# Reading the interface between a minibinder and protein disulfide-isomerase A4

## The starting design

The starting design was an 88-residue helical minibinder that laid its third and fourth helices against a thioredoxin domain of rat protein disulfide-isomerase A4. All structures and outcomes here were computed, with nothing measured in a laboratory.

Target sequence: FKKGKLKPVIKSQPVPKNNKGPVRVVVGKTFDAIVMDPKKDVLIEFYAPWCGHCKQLEPVYTSLGKKYKGQKDLVIAKMDATANDITNDRYKVEGFPTIYFAPSGDKKNPIKFEGGNRDLEHLSKFIDEHAT

Starting binder sequence: SWRRRLRRLLREAAAEGLPPVAEGLRGVQAAAEAEDLDALRDALGRLHDAHWDAVQEVRRRGEEPSEALRRFAEHLVELMREFHDATQ

Structure prediction before any mutation:
């Protein structure tokens, strides 16, 4: 199976030294530790920085992170999917932005946000409906 | 390389006839011919937005996007990732 290397290189940005903002930054190296943590609900946005819809979402997603910052069992997260590999095939990213909810205690069944409107109200409703 | 993947993507679009993205494709082609990487990045973003809107519209109707539509989405995401790597 392996040829020339014992482990494949995973494309990842460096792990950020400071990750205390309202939206948790996830990189390829930290996806499992953050998104797959069985004790926390995680909402994760996969984005591309130069995608128009992603640029429009950014201030809304920051507001979402601020809204839920006091909720210690919930992480509002984002990952640049052009700069990081997604090694978990349950997360299918065919375009940007793509948003999934990863429920605590049930990480094998992430829930894709399929709403047509990605404003604070609809994203908040989605979180509240699936929160565990 | 991202240039080879771009040529393949453009051939795929021509063969499949993807009308919702025809304007975006012309923009990408023009930017590539001009060898203007900033313009190309912007054009790829616009092409992506238009194509993804078309995919999402099909799904919003409760339908499954065609194999051609899904394949183009996957290839465009891969091109965007390779372009990002090459132009940081």
């Amino acid at each position: 199976f392996k040829k020339g290397k014992l482990k494949p290189v995973i494309k990842s940005q460096p792990v950020p030294k400071n990750n205390k903002g309202p939206v948790r930054v996830v990189v390829g190296k930290t996806f499992d530790a953050i998104v797959m943590d069985p004790k926390k609900d995680v909402l994760i946005e996969f984005y591309a920085p130069w995608c128009g819809h992603c640029k429009q979402l950014e201030p809304v997603y920051t507001s979402l992170g601020k809204k839920y910052k006091g909720q210690k069992d919930l992480v509002i997260a984002k990952m640049d999917a052009t700069a990081n590999d997604i090694t978990n095939d349950r997360y299918k990213v065919e375009g940007f932005p793509t948003i999934y909810f990863a429920p605590s205690g049930d990480k094998k069944n992430p829930i894709k946000f399929e709403g047509g409107n990605r404003d604070l109200e609809h994203l908040s409703k989605f979180i509240d409906e699936h929160a565990t | 390389s991202w240039r080879r993947r771009l040529r393949r993507l453009l051939r795929e679009a021509a063969a499949e006839g993807l009308p919702p993205v025809a304007e975006g494709l012309r923009g990408v082609q023009a930017a590539a011919e001009a060898e203007d990487l900033d313009a190309l990045r912007d054009a790829l973003g616009r092409l992506h937005d238009a194509h993804w809107d078309a995919v999402q519209e099909v799904r919003r109707r409760g339908e499954e996007p065609s194999e051609a539509l899904r394949r183009f989405a996957e290839h465009l995401v891969e091109l965007m990732r390779e372009f990002h790597d090459a132009t940081q």

From helix 3, binder Arg41 and Leu44 rested on target Trp50, while binder Asp49 and Asp53 met target Gly52 and His53. Binder His48, Trp52 and Arg59 faced the target loop from Glu94 to Phe96. From helix 4, binder Val77, Met80 and Phe83 together covered target Trp50 and Phe96, and binder Arg81, His84 and Asp85 reached the patch around target Lys11 and Thr82.

Each mutant carried mutations in the binder alone and was compared with the parent, the best design up to that point.

## p.Asp49Gln + p.Trp52Arg

With p.Asp49Gln + p.Trp52Arg, the binder's predicted hold loosened sharply. In the parent, Asp49 hydrogen-bonded to the backbone of target Gly52, and binder Trp52 lay against target Glu94 and Gly95. The mutant could not be placed reliably, and the effects of the two mutations could not be separated.

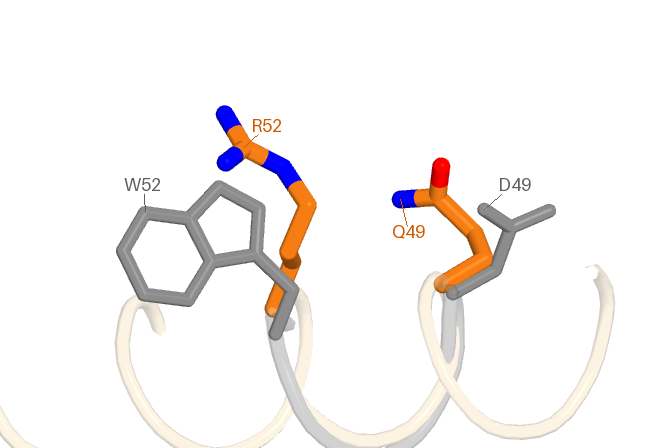
The p.Asp49Gln + p.Trp52Arg sites, with the parent overlaid on the new pose, old side chains gray and new ones orange; target residues, blue elsewhere, are too distant to appear. In every panel, a dashed line is a polar contact in that particular model; the description keeps to bonds found in a majority of the models.

## p.Ala73Lys + p.Arg81Lys

With p.Ala73Lys + p.Arg81Lys installed, the design was predicted to be a far inferior binder. Binder Ala73 had only grazed target Glu94, whereas binder Arg81 had hydrogen-bonded to the backbone of target Ala81 and Asn84 and formed a salt bridge with target Asp85. No trustworthy pose emerged to show what either lysine did.

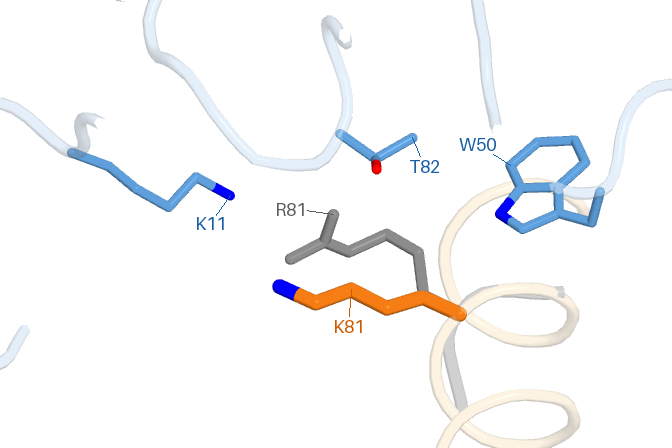
The p.Arg81Lys site with target Lys11, Trp50 and Thr82, the parent overlaid on the new pose.

## p.Asp49Leu

In the p.Asp49Leu mutant, the modelled hold was much weaker, and the pose was uncertain. Leucine resembles aspartate in shape, but its side chain cannot hydrogen-bond. Losing the bond to the backbone of target Gly52 was therefore a plausible cause.

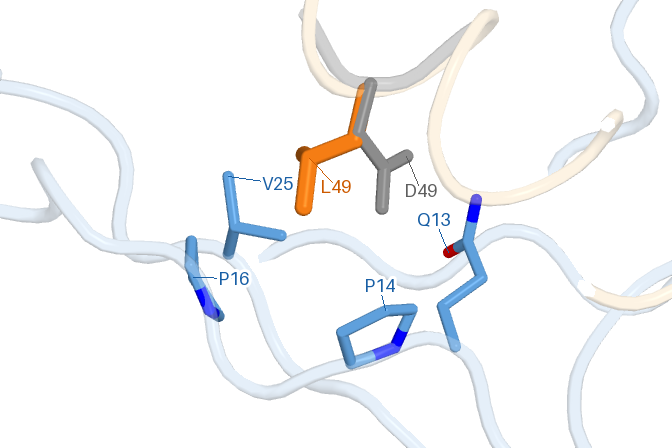
The p.Asp49Leu site with target Gln13, Pro14, Pro16 and Val25, the parent overlaid on the new pose.

## p.His48Phe + p.Ala73Tyr

For p.His48Phe + p.Ala73Tyr, the computed binding outlook was strongly negative. Binder His48 had hydrogen-bonded to the backbone of target Phe96, which a phenyl ring cannot do, and tyrosine added bulk where alanine had brushed target Glu94. Either ring might have crowded that loop, but there was no dependable pose to check.

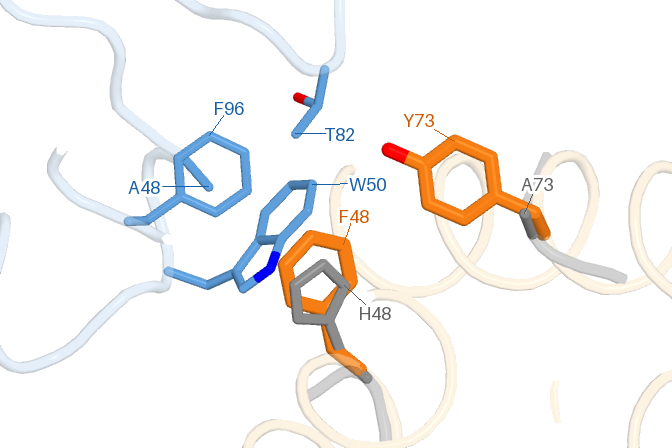
The p.His48Phe + p.Ala73Tyr sites with target Ala48, Trp50, Thr82 and Phe96, the parent overlaid on the new pose.

## p.Trp52His

With p.Trp52His, the predicted hold loosened. The smaller ring kept touching target Gly95 but exchanged target Glu94 for His53. Meanwhile, the salt bridge to target Glu94 passed from binder Arg59 to Arg70. In this parent, tryptophan's broader surface may have supported the loop better.

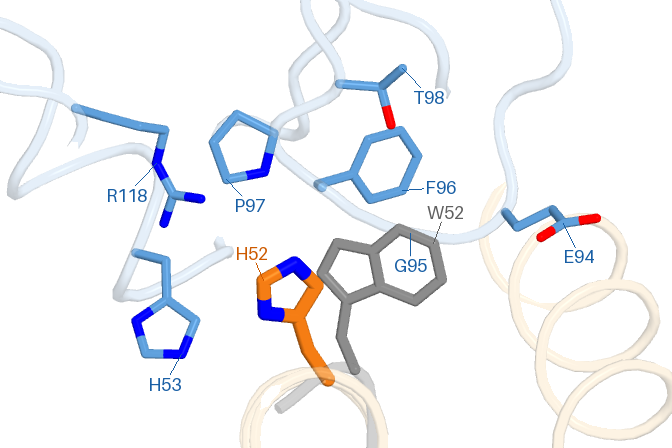
The p.Trp52His site with target His53, Glu94, Gly95, Phe96 and Arg118.

## p.Arg81Lys + p.Phe83Tyr

With p.Arg81Lys + p.Phe83Tyr installed, the design was predicted to be a roughly equivalent binder, and the parent stayed. Binder Tyr83 lay on target Trp50 as phenylalanine had, while binder Lys81 lost arginine's hydrogen bonds and salt bridge. The contacts did not explain why that loss was tolerated.

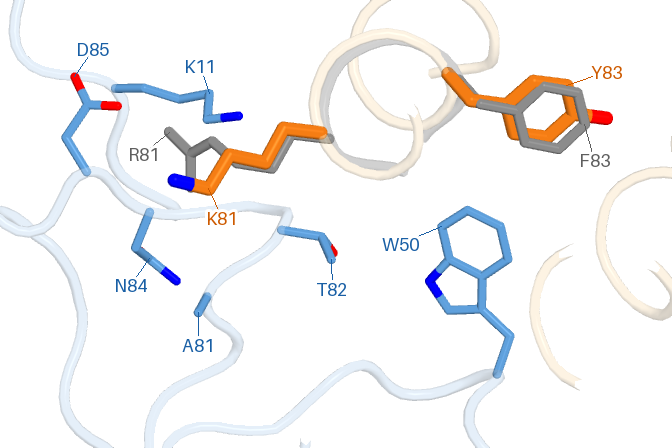
The p.Arg81Lys + p.Phe83Tyr sites with target Lys11, Trp50, Ala81, Thr82, Asn84 and Asp85.

## p.Arg81Phe

In the p.Arg81Phe mutant, the modelled hold was probably weaker. The ring touched target Trp50, Ala81, Thr82 and Phe96 but made none of arginine's polar bonds. Binder Arg41 and Leu44 also left target Trp50, and binder Asp49 lost its backbone hydrogen bond, so the new packing may not have repaid its cost.

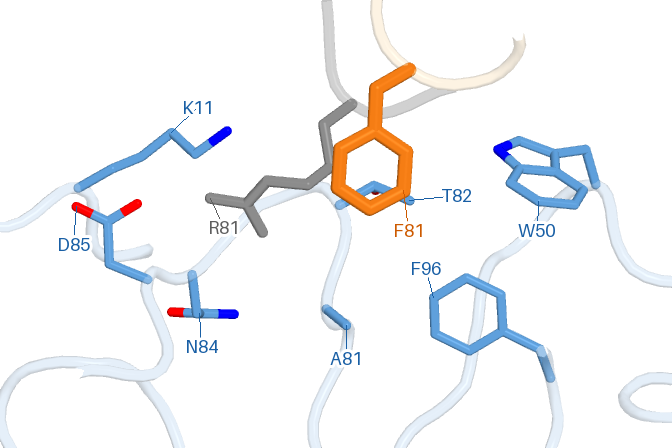
The p.Arg81Phe site with target Trp50, Ala81, Thr82, Asp85 and Phe96.

## p.Trp52Tyr + p.Arg81Tyr

For p.Trp52Tyr + p.Arg81Tyr, the predicted binding outlook was negative. In a shifted pose, binder Tyr52 hydrogen-bonded to target Arg118 and the backbone of target Pro97. Binder Tyr81 kept a bond to the backbone of target Ala81 but lost the salt bridge, and binder Arg41 and Leu44 came off target Trp50. New hydrogen bonds did not guarantee a better interface.

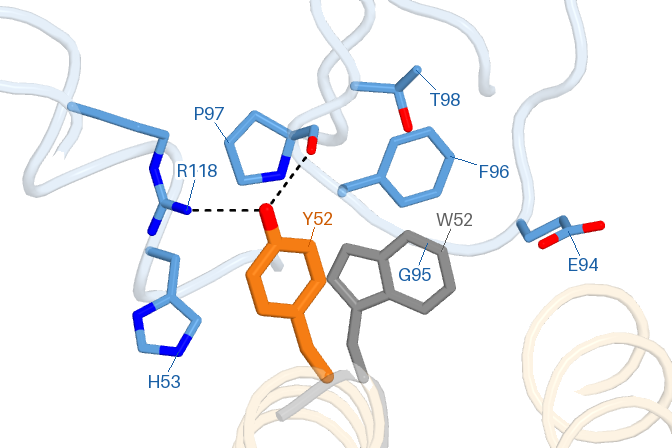
The p.Trp52Tyr site with target His53, Gly95, Phe96, Pro97 and Arg118.

## p.Arg41Tyr

With p.Arg41Tyr, the computed hold was essentially unchanged, and the mutation was not kept. Tyrosine leaned on target Trp50 as arginine had, suggesting that this helix 3 position contributed surface more than charge.

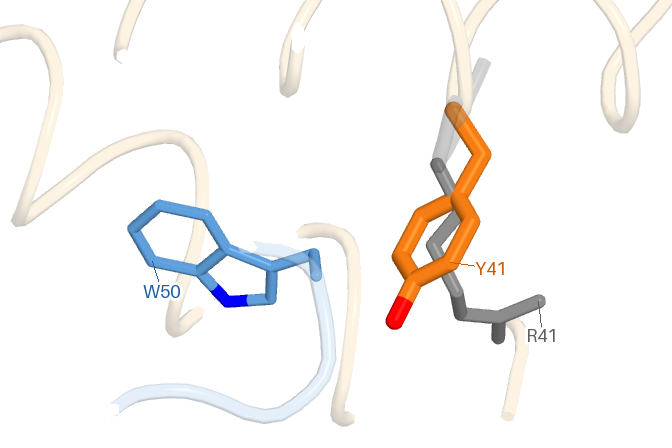
The p.Arg41Tyr site beside target Trp50.

## p.Asp85Glu

With p.Asp85Glu installed, the design was predicted to be an inferior binder. Binder Asp85 had formed a salt bridge with target Lys11, which glutamate scarcely touched, and binder Arg41 and Leu44 lost contact with target Trp50. Since the charge was conserved, the extra methylene presumably misplaced the carboxylate.

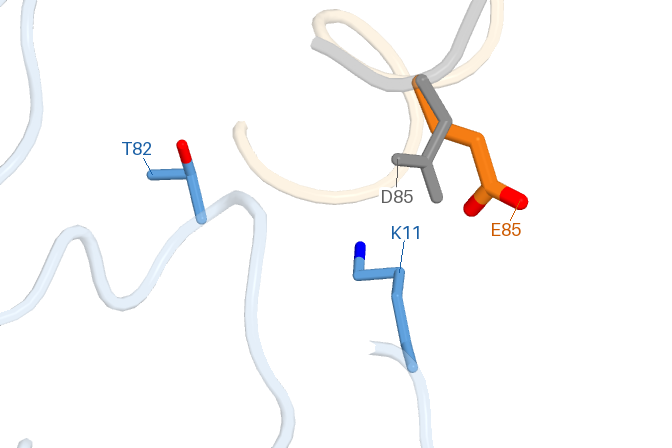
The p.Asp85Glu site with target Lys11 and Thr82.

## p.Met80Trp

In the p.Met80Trp mutant, the predicted hold was much stronger, and this design became the parent. Methionine had touched target Trp50 and Phe96; tryptophan lay against the former. The pose shifted, bringing binder His48, Arg70 and Val77 onto target Trp50, Glu94 and Thr82, respectively, while binder His84 let go. The large, rigid indole may have seated both helices better.

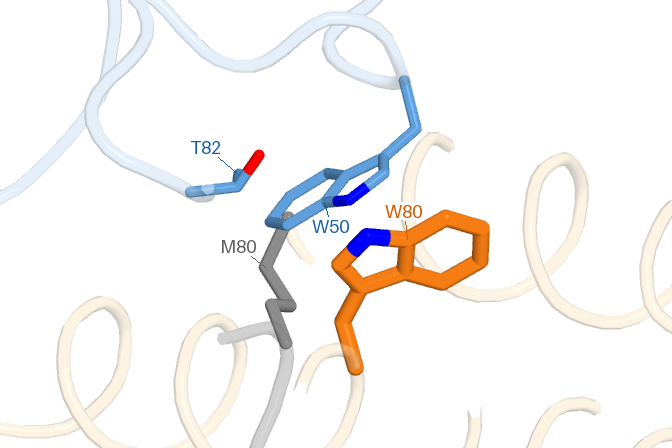
The p.Met80Trp site with target Trp50 and Thr82, the previous parent overlaid on the new pose.

## p.Arg81Tyr

For p.Arg81Tyr, the computed binding outlook was strongly negative. In the new parent, Arg81 hydrogen-bonded to the backbone of target Ala81 and Thr82 and paired with target Asp85. The mutant had no reliable pose, but a stiff, neutral ring seemed a poor substitute for a flexible cation at this polar loop.

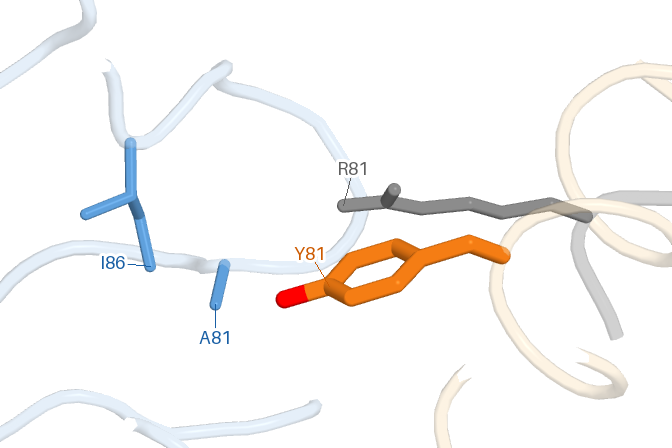
The p.Arg81Tyr site with target Ala81 and Ile86, the parent overlaid on the new pose.

## p.Arg59Tyr

With p.Arg59Tyr, the modelled hold tightened, and the mutation joined p.Met80Trp in the parent. On helix 3, arginine had formed a salt bridge with target Glu94 but also sat near the positive target Lys112. Tyrosine hydrogen-bonded to the same glutamate, perhaps preserving a useful link while relieving repulsion.

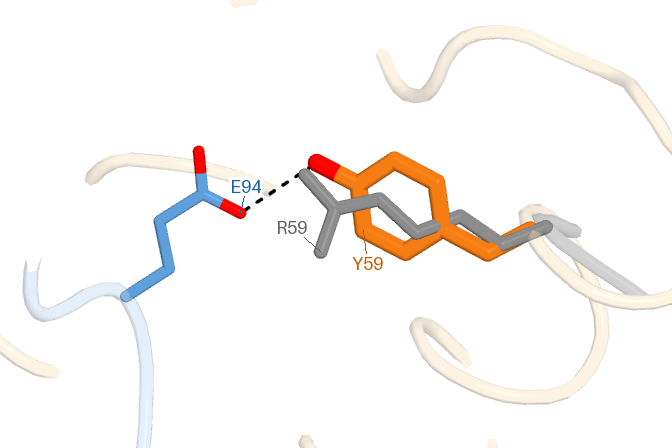
The p.Arg59Tyr site beside target Glu94.

## p.Trp52Arg

With p.Trp52Arg installed, the design was predicted to be a far poorer binder. Arginine hydrogen-bonded to the backbone of target Phe96 but gave up tryptophan's packing on target Glu94 and Gly95 and put a positive charge near target Arg118. Binder Asp49 also lost its bond to target Gly52. Repulsion and lost contacts likely both contributed.

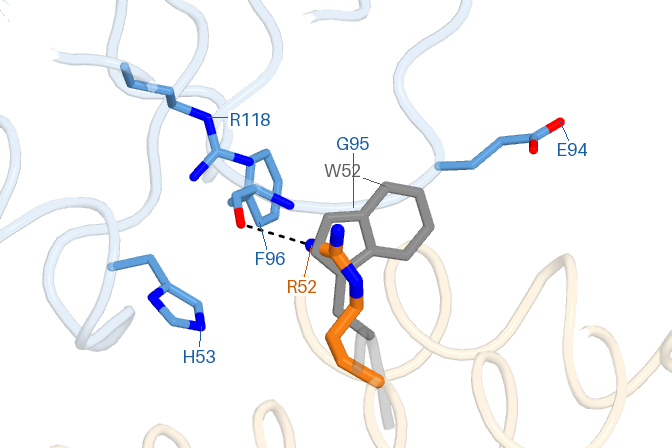
The p.Trp52Arg site with target His53, Glu94, Gly95, Phe96 and Arg118.

## p.Leu44Ile

In the p.Leu44Ile mutant, the predicted hold was about the same, so leucine stayed. Both isomers rested against target Trp50, which apparently accepted either branching pattern.

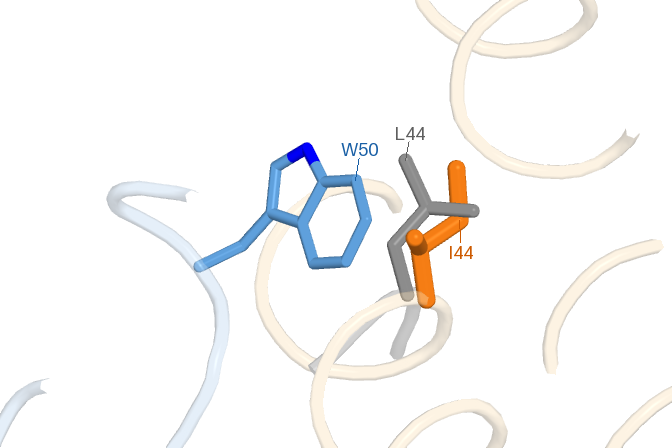
The p.Leu44Ile site beside target Trp50.

## p.His48Ser + p.Glu74Arg

For p.His48Ser + p.Glu74Arg, the computed binding outlook was positive, and both mutations entered the parent. Serine retained histidine's contact with target Trp50 but not those with target Cys51 and Phe96. Binder Trp52 gained packing on target His53, Phe96 and Arg118, although it and binder Tyr59 released target Glu94.

Binder position 74 made no steady contact before or after. Serine may have made room for the neighboring tryptophan, or the charge reversal may have helped at a distance; neither was tested alone.

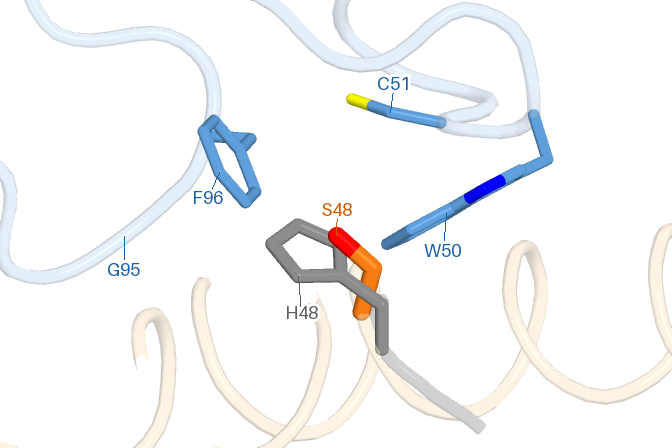
The p.His48Ser site with target Trp50, Cys51, Gly95 and Phe96.

## p.Ala73Gly

With p.Ala73Gly, the predicted hold hardly changed, and alanine was retained. Removing the methyl group cost packing on target Glu94 and Phe96. As the pose shifted, binder Trp52 reached target Pro97 and binder Gln56 hydrogen-bonded to target Arg118, possibly compensating.

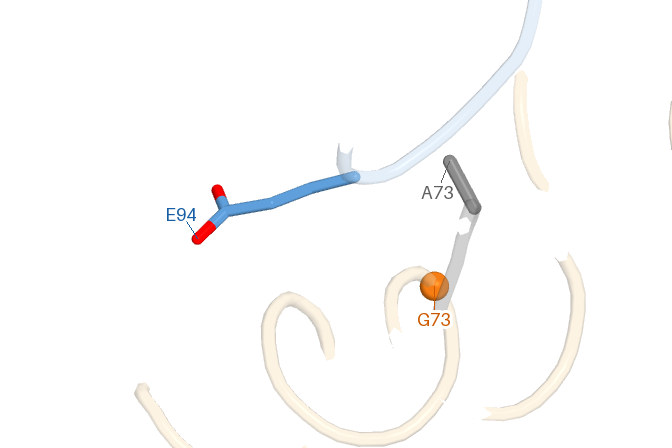
The p.Ala73Gly site beside target Glu94, the parent overlaid on the new pose.

## p.Arg4Glu + p.Trp80Met

With p.Arg4Glu + p.Trp80Met installed, the design was predicted to be a comparable binder, and neither mutation was adopted. Binder position 4, on helix 1, had no lasting target contact in either form. Methionine touched target Trp50 and Phe96, where tryptophan had touched target Trp50 and Thr82. The intervening mutations may have made tryptophan less important, though an offsetting effect of p.Arg4Glu could not be excluded.

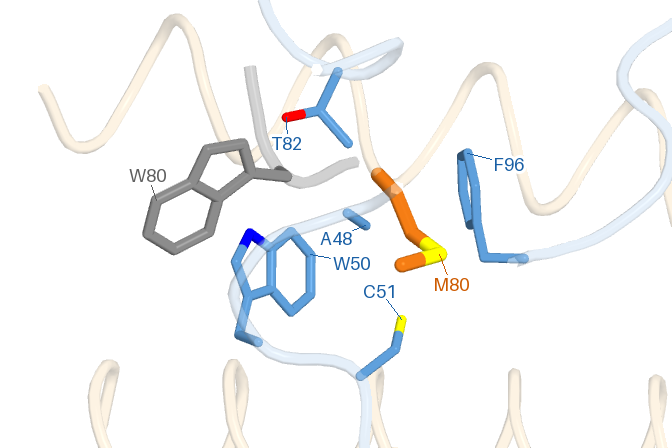
The p.Trp80Met site with target Ala48, Trp50, Cys51, Thr82 and Phe96.

## p.Trp52His

In this p.Trp52His mutant, the modelled hold was about unchanged, and tryptophan stayed. Histidine gave up packing on target Gly95 and Phe96 but hydrogen-bonded to target His53 and Arg118. Those bonds were absent when the same mutation set back the starting design, which may explain why its effect depended on the parent.

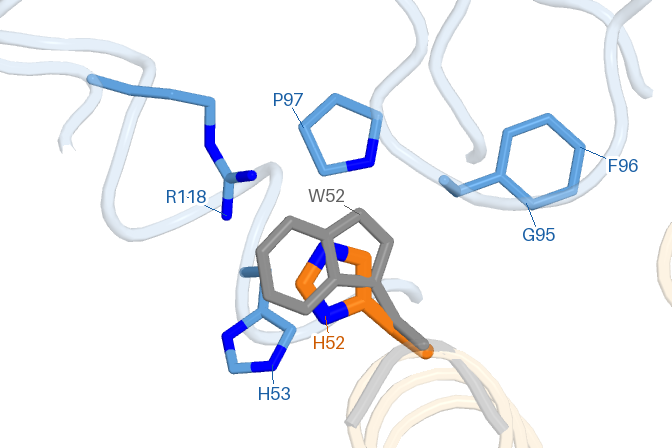
The p.Trp52His site with target His53, Gly95, Phe96, Pro97 and Arg118.

## The resulting design

The best design carried p.His48Ser + p.Arg59Tyr + p.Glu74Arg + p.Met80Trp. It had a confidently modelled interface and was predicted to bind far better than the starting design.

Final binder sequence: SWRRRLRRLLREAAAEGLPPVAEGLRGVQAAAEAEDLDALRDALGRLSDAHWDAVQEVYRRGEEPSEALRRFARHLVELWREFHDATQ

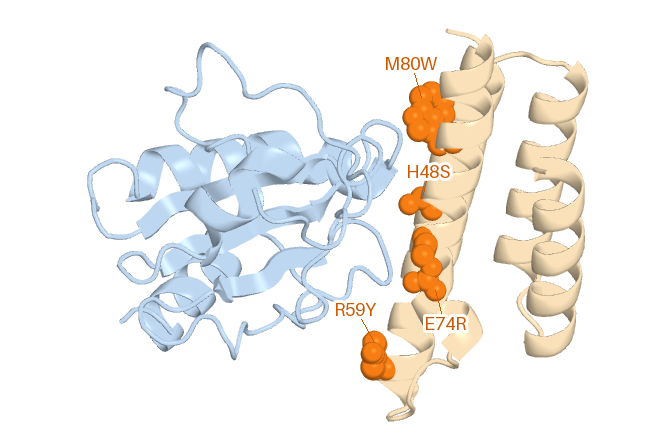
The whole final complex, target pale blue and binder pale orange, with the side chains that differ from the start as orange spheres.

## What this target wants from a binder

The predictions favored surrounding target Trp50 with packing surface, supplied in the final design by binder positions 41, 44, 48, 76 and 80. Tryptophan at 80 gave a large gain when introduced, although methionine later served comparably in a double mutant. Tyrosine at 41 and isoleucine at 44 were tolerated.

Along the target loop from Glu94 to Phe96, the predictions favored tryptophan at binder position 52, with histidine matching it only in the final background. They also preferred neutral tyrosine to arginine at 59, and small serine at 48 together with arginine at 74.

The favored polar anchors were binder Asp49 against the backbone of target Gly52 and His53, binder Asp85 against target Lys11, and binder Arg81 against the target loop from Ala81 to Asp85. Lysine at binder position 81 was tolerated in one pairing.

In the binder, the predictions argued against leucine at 49, arginine at 52, aromatic rings at 81 and the longer glutamate at 85. Phenylalanine at 48 and large side chains at 73 were also suspect, but appeared only in double mutants.